Student: How does a binder grip a site made of loops, where greasy side chains lie among backbone groups and acidic residues that need water or a polar partner? That is the problem posed by this PAAR domain-containing protein from Acinetobacter.

Target: MASPYITIGCPTTGGGQVISGNSAFLIDGIAIACVGDKATCPAHKTVSTIVSGDPNMQVMGKSAARVNDSLSCGCKLLPKQSLVNQG

Starting minibinder: DNKFSRVFKYLQRAQMSTSPAEMRRLIRDAVAAARRAARLFRGRDRARLRRIARTHLRRAERVDSGADKKRVAHRFMKSLFRMGNDLIARQ

This is the structural model for those sequences.
């Protein structure tokens, strides 16, 4: 089952959100996030790094992150609320 | 390249949908958005984007299940990622 891709602002299971991305690819005006991008994590009191993504969907050599991909702190990426509410 | 932003919007919404009718409509919206975006390209790049749009429209119309339509939406995104990366590599 295909998972949606992550953009800046997508929430995490740790109560944080994605804070960086690659503006070369936008989804509805918002930069896509890839392996190596950062997210805040209040649960772990850290800024975490995205460590997994879709190896078949690369942006400038970095895998695009999906819902349920992992952060270095152990949390997971979640869908942006607007995609869930609209869809 | 930012030219695919709206196309990606529709394709992600199709992947999140539970209605095959809505999935079909969203893939058609993505095709229309891709055709509009193609006007911003010339020559082989314009032709490539038009071909990507046509190919995935036909694929979506040939399948009935929601799961198959979601797979079409994913393949459409993959083709656009490849094109986008190729365009960036030429800059």

Tutor: The binder offers two helices. Helix 1 lies against target P4, Y5 and the stretch from F25 to G29, while helix 4 covers target F25 and M57 to M60. All structures and outcomes here are model predictions, so experiments might show something different.

Student: Binder R13 grazes target L83, while binder H74 touches target A2 and M57 and hydrogen-bonds to Y5. How does R13F/H74I fare against the starting sequence?

Tutor: It is predicted to fare far worse, with no reliable bound arrangement. Isoleucine cannot make histidine's hydrogen bond, which may matter, but either substitution could be responsible.

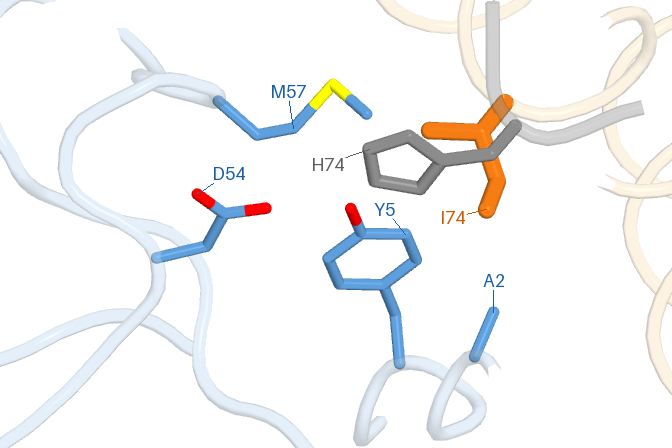
H74I near target A2, Y5, D54 and M57, with the old side chain gray, the new one orange and target residues blue. Only one of the repeated predictions is pictured each time, with dashes for its possible hydrogen bonds; a bond that most other predictions lack is treated as absent in the text.

Student: On helix 4, F81 rests against target F25, I32, M57 and V59. Does F81I tend to improve or spoil binding?

Tutor: It improves predicted binding, and this variant becomes the parent sequence for further substitutions. I81 keeps those contacts except I32. Binder H74 gains a hydrogen bond to target D54 and binder M77 reaches target I27 and M57, though binder F8 leaves target F25. A smaller hydrophobic residue may let the helix settle better.

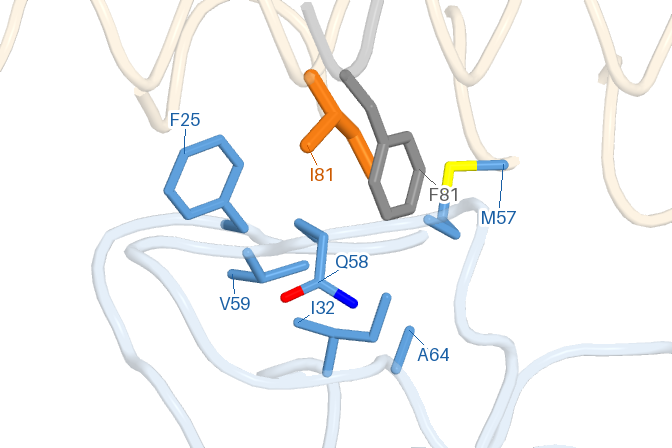
F81I among target F25, I32, M57 and V59.

Student: Binder D1 skims target A24 and F25. Binder Q12 contacts target P4, Y5 and I27, hydrogen-bonding to the Y5 backbone. Does D1G/Q12E leave affinity intact?

Tutor: No, predicted affinity drops sharply, and no clear binding mode emerges. Burying a charge at position 12 and losing the amide's hydrogen-bond donor is a plausible cause, though D1G may contribute.

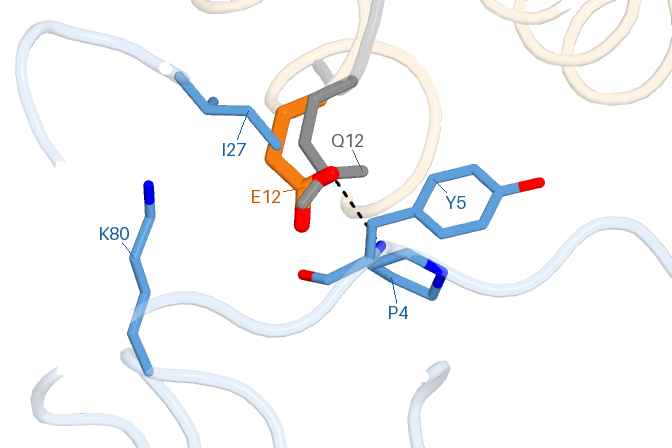
Q12E beside target P4, Y5 and I27.

Student: Would Q12Y/I81F/I88A hurt binding? It replaces that same amide, restores phenylalanine at 81, and shortens binder I88, which lies against target F25 and M60.

Tutor: Yes, it's predicted to hurt badly, leaving the binder's placement uncertain. It undoes a favorable substitution, and both the bulky tyrosine and the small alanine may add to the cost.

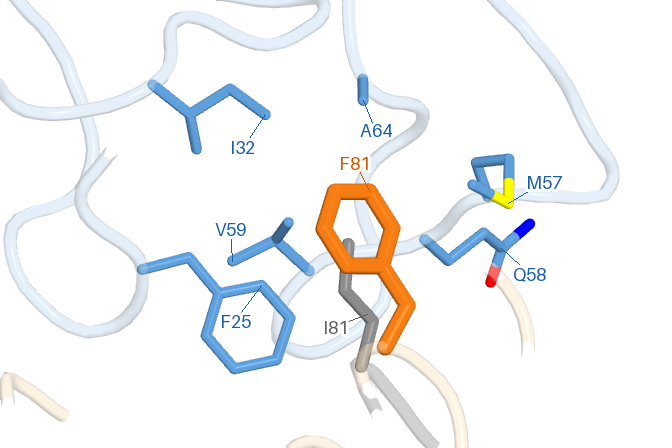
I81F among target F25, I32, M57 and V59.

Student: Binder Q15 touches target A2. How does Q12A/Q15Y/I81F compare with the parent sequence?

Tutor: It fares far worse in the prediction, with no convincing complex. Again the amide at 12 and the isoleucine at 81 disappear together, so this says little about tyrosine at 15.

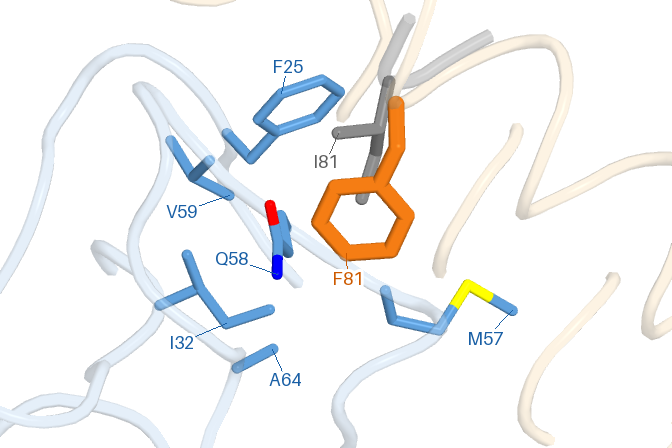
I81F facing target F25, M57, Q58 and V59.

Student: Binder F8 leans on target I27. Does D1N/F8V/Q15N, which also alters the tip and the contact with target A2, improve or spoil binding?

Tutor: It is expected to spoil it severely, and the binder finds no dependable position. Valine may be too short to reach target I27, but its effect isn't isolated.

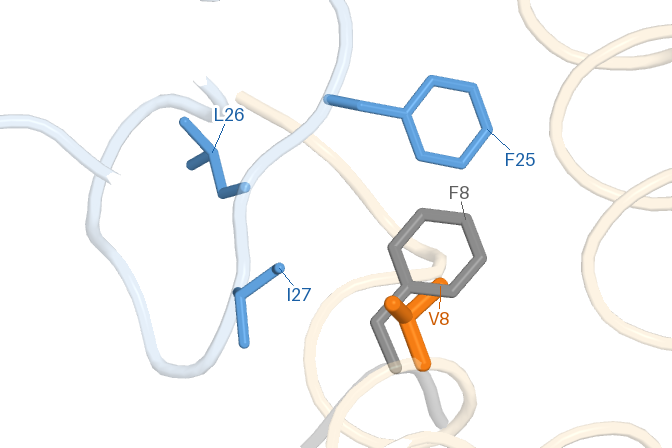
F8V near target F25, L26 and I27.

Student: Binder M16 touches target P4, and binder G84 is just within reach of target F25. Does affinity hold with M16I/G84A?

Tutor: No, computed affinity falls steeply. I16 keeps target P4 and adds L83, while A84 meets target F25 and binder I81 loses it. The new methyl group might displace a more useful contact, though the contacts hardly explain so large a loss.

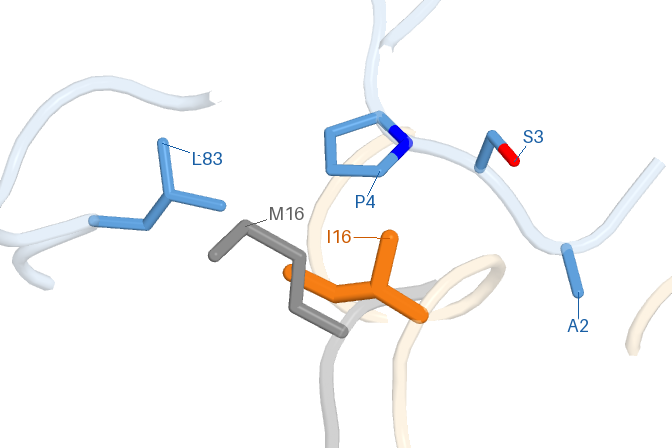
M16I near target P4 and L83.

Student: Would Q15M/G84E hurt, at the positions facing target A2 and F25 respectively?

Tutor: Yes, it's predicted to hurt greatly, with no trustworthy arrangement. Glutamate may crowd the target's F25 ring with an unwelcome charge, although methionine could share the blame.

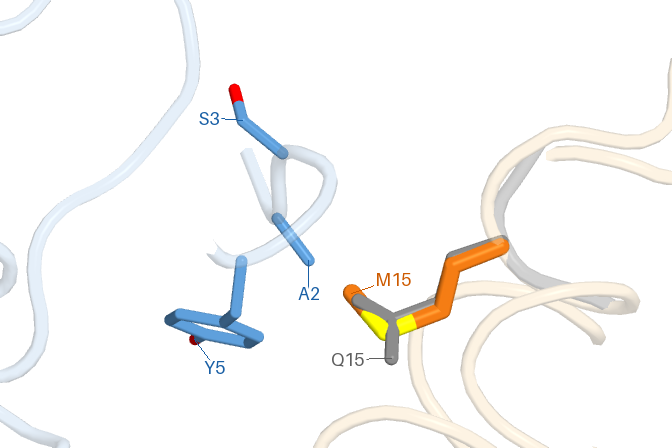
Q15M overlaid on the parent sequence's pose, near target A2, S3 and Y5.

Student: Binder M77 contacts target Y5, I27 and M57, and binder K78 lies along target N56 and M57. How does M77L/K78A fare?

Tutor: It is predicted to fare worse. L77 loses target I27 and A78 loses target N56. Added contacts from binder N2 to target A24 and F25 apparently don't compensate for the thinner packing along helix 4.

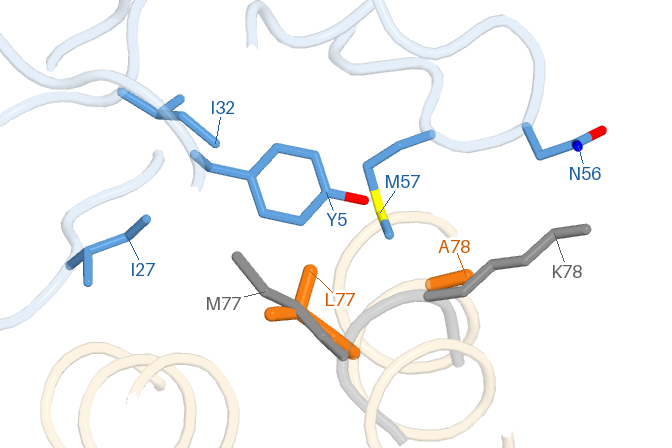
M77L/K78A near target Y5, I27, N56 and M57.

Student: Does D1Y/N2E/K78A improve or spoil binding? Beside the loosely engaged D1, binder N2 here touches target L26 and shares a backbone hydrogen bond with target A24.

Tutor: It spoils modelled binding badly. The backbone bond shifts to Y1, E2 only brushes target A24 and L26, and A78 again loses target N56. Weaker packing on both helices may be the reason.

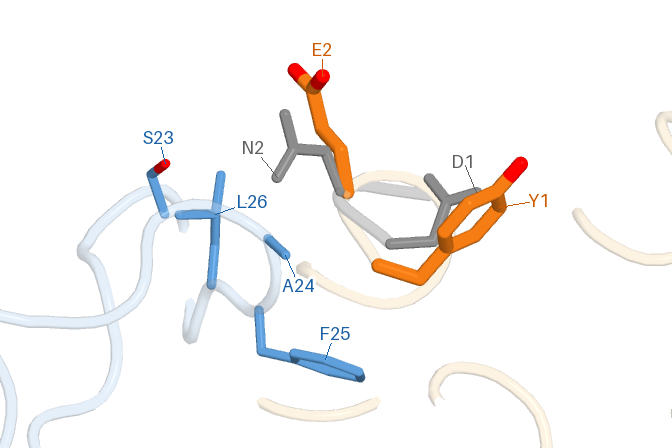
D1Y/N2E beside target S23, A24, F25 and L26.

Student: Binder S5 touches target L26, hydrogen-bonds to the backbone of target D28 and G29, and also bonds to D28 through its own backbone. Does S5H leave affinity intact?

Tutor: No, predicted affinity drops a long way. Histidine keeps the other contacts but loses the side-chain bond to the D28 backbone. Serine's small hydroxyl probably fits this loop more closely than a ring can.

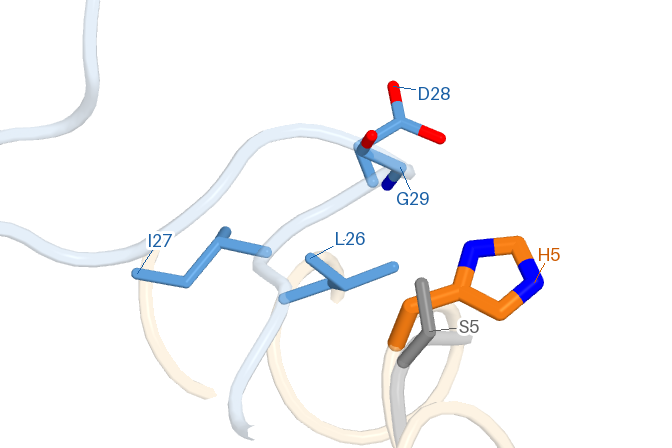
S5H against target L26, I27, D28 and G29.

Student: Would K78Y alone hurt, where lysine runs along target N56 and M57?

Tutor: Yes, it's predicted to hurt severely, and the complex is left unresolved. This spot may suit a long, flexible, charged side chain better than a rigid ring.

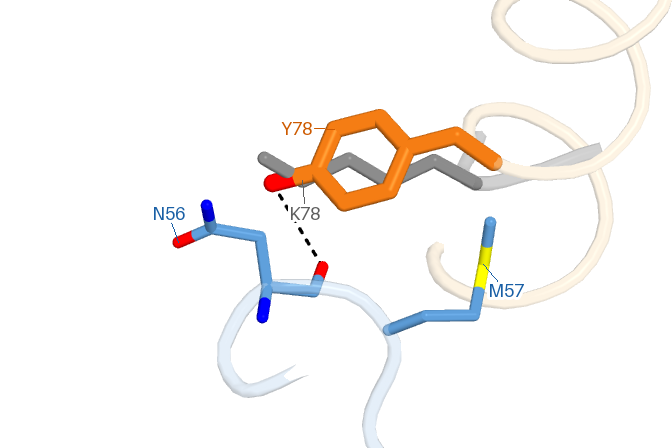
K78Y beside target N56 and M57.

Student: Binder N85 hydrogen-bonds to the backbone of target Q58 and M60 and also rests on M60. How does K78F/N85V fare?

Tutor: Far worse by prediction, without a credible placement. Valine's side chain cannot make those bonds, but since a ring at 78 is damaging alone in K78Y, valine's share is unknown.

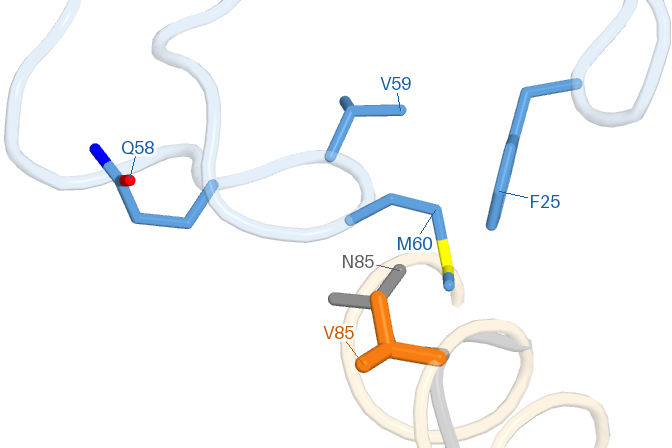
N85V overlaid on the parent sequence's pose, near target Q58, V59 and M60.

Student: Does F8I, at the contact with target I27, tend to improve or spoil binding?

Tutor: It strongly spoils predicted binding, and no firm pose results. Hydrophobicity alone seems insufficient. Isoleucine, like valine, branches right next to the backbone, which may suit the helix or this contact poorly.

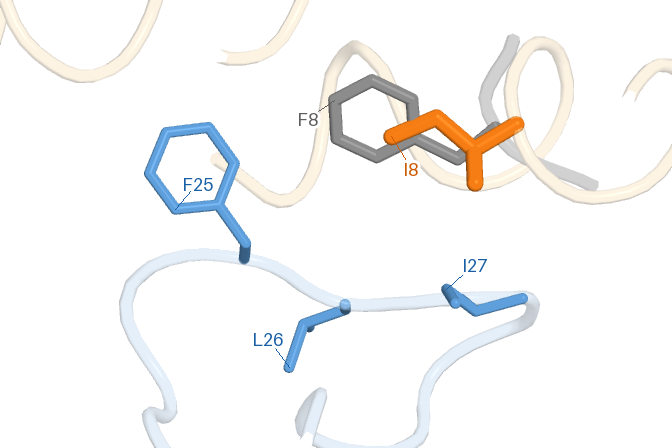
F8I near target F25, L26 and I27.

Student: Does S5N preserve affinity, with an amide replacing the hydroxyl that bonds to target D28 and G29?

Tutor: No, computed affinity drops. N5 still touches target L26 and bonds to both backbones, and binder F8 regains target F25, but the bond between the two main chains at D28 disappears. The larger side chain may hold the loop farther away.

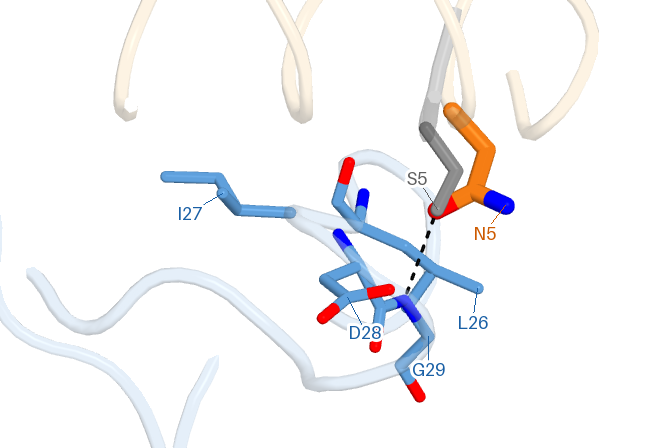
S5N against target L26, D28 and G29.

Student: Both F8 and Q12 of the binder touch target I27. Would F8Q/Q12S hurt?

Tutor: Yes, the predicted damage is large, with no well-defined complex. A polar residue at 8 and a very short one at 12 probably cover I27 poorly, though their effects can't be separated.

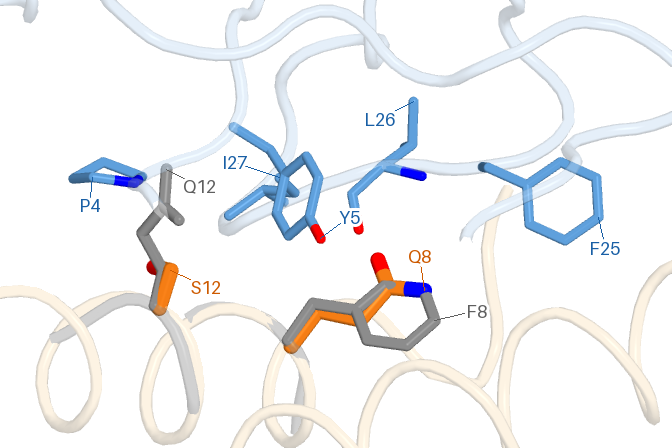
F8Q/Q12S overlaid on the parent sequence's pose, near target P4, Y5 and I27.

Student: How does D1S/F8L fare, changing the tip near target A24 and the ring on target I27?

Tutor: It is predicted to fare better and becomes the parent sequence, with F81I retained. S1 skims target S23 and A24, and L8 keeps target I27, although binder M77 loses it. Leucine branches farther out than isoleucine or valine and favors helices, which may help. Still, the contacts don't explain the gain, and D1S may contribute.

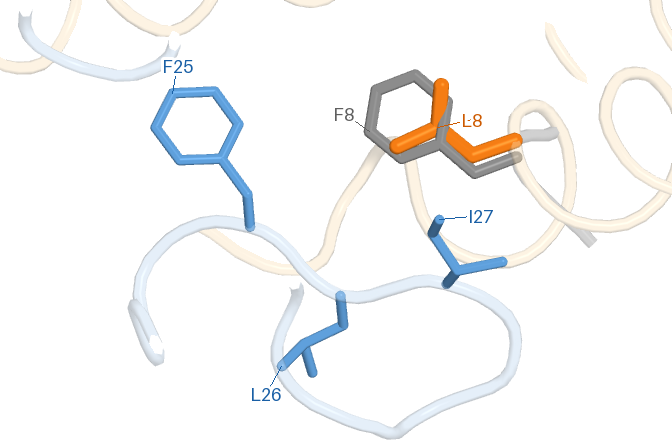
F8L near target F25, L26 and I27.

Student: Binder K9 forms a salt bridge with target D28. Does S5G/K9R/Q12M, which also replaces two partners of the target's backbone, improve or spoil binding?

Tutor: It is expected to spoil it heavily, and the pose is uncertain. Arginine keeps the positive charge, so losing the hydrogen-bonding side chains at 5 and 12 is the likelier cause.

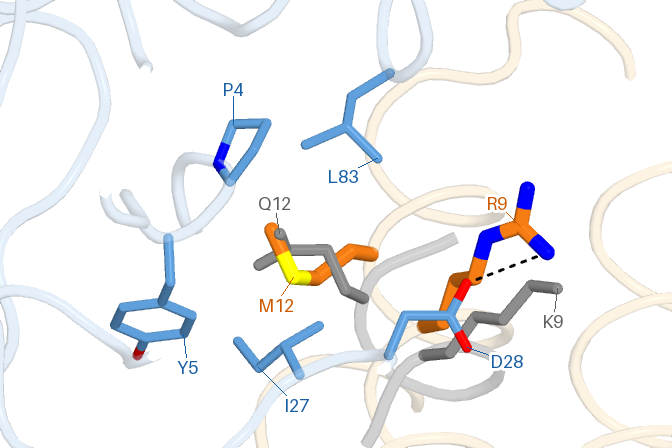
K9R/Q12M near target P4, Y5, I27 and D28.

Student: Binder N2 touches target L26, Q12 bonds to target Y5, and I88 covers target F25 and M60. Does N2Y/Q12N/I88V leave affinity unchanged?

Tutor: No, predicted affinity actually increases, and all three are carried forward. Y2 only brushes target L26, while N12 and V88 keep their predecessors' contacts, including the Y5 backbone bond. Binder Q15 now reaches target P4. Shorter side chains doing the same jobs may allow a closer approach, but no single substitution can take the credit.

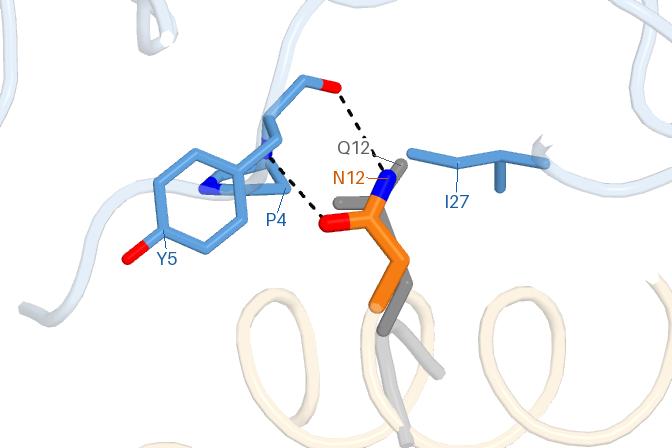
Q12N beside target P4, Y5 and I27.

Student: Which design comes out best overall?

Tutor: The one carrying D1S/N2Y/F8L/Q12N/F81I/I88V. It has a confidently modelled interface and is predicted to bind far better than the starting sequence.

Final sequence: SYKFSRVLKYLNRAQMSTSPAEMRRLIRDAVAAARRAARLFRGRDRARLRRIARTHLRRAERVDSGADKKRVAHRFMKSLIRMGNDLVARQ

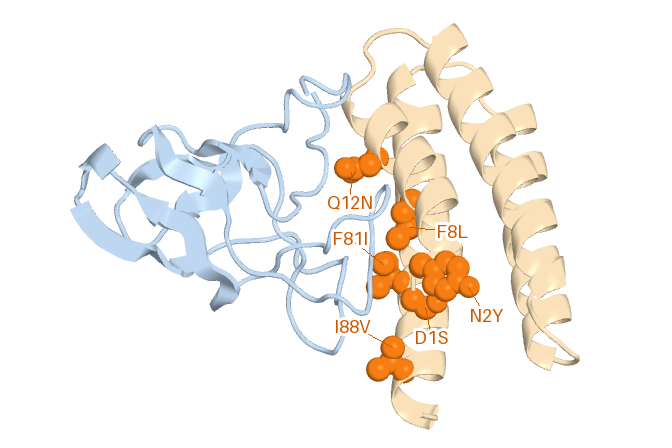
The whole final complex, with the target pale blue, the binder pale orange and side chains that differ from the start as orange spheres.

Student: So what does this target want from a binder?

Tutor: The predictions favor moderately sized hydrophobic side chains on its greasy patches: leucine at 8 against target I27, isoleucine at 81 against target F25, M57 and V59, and valine at 88 against target F25 and M60. Of these, only isoleucine at 81 shows its benefit alone. Binder M77 and K78 add long, flexible chains over target M57.

They also favor compact polar groups facing the target's backbone: serine at 5 for D28 and G29, and a neutral amide at 12 for Y5. The best design retains binder N85 for target Q58 and M60, K9 for target D28, and H74 for target Y5 and D54, though none of these is varied alone.

The clearest things to avoid are histidine or asparagine at 5, isoleucine at 8 and tyrosine at 78. Combined substitutions argue more tentatively against removing the amide at 12, shortening 78 or enlarging the glycine at 84.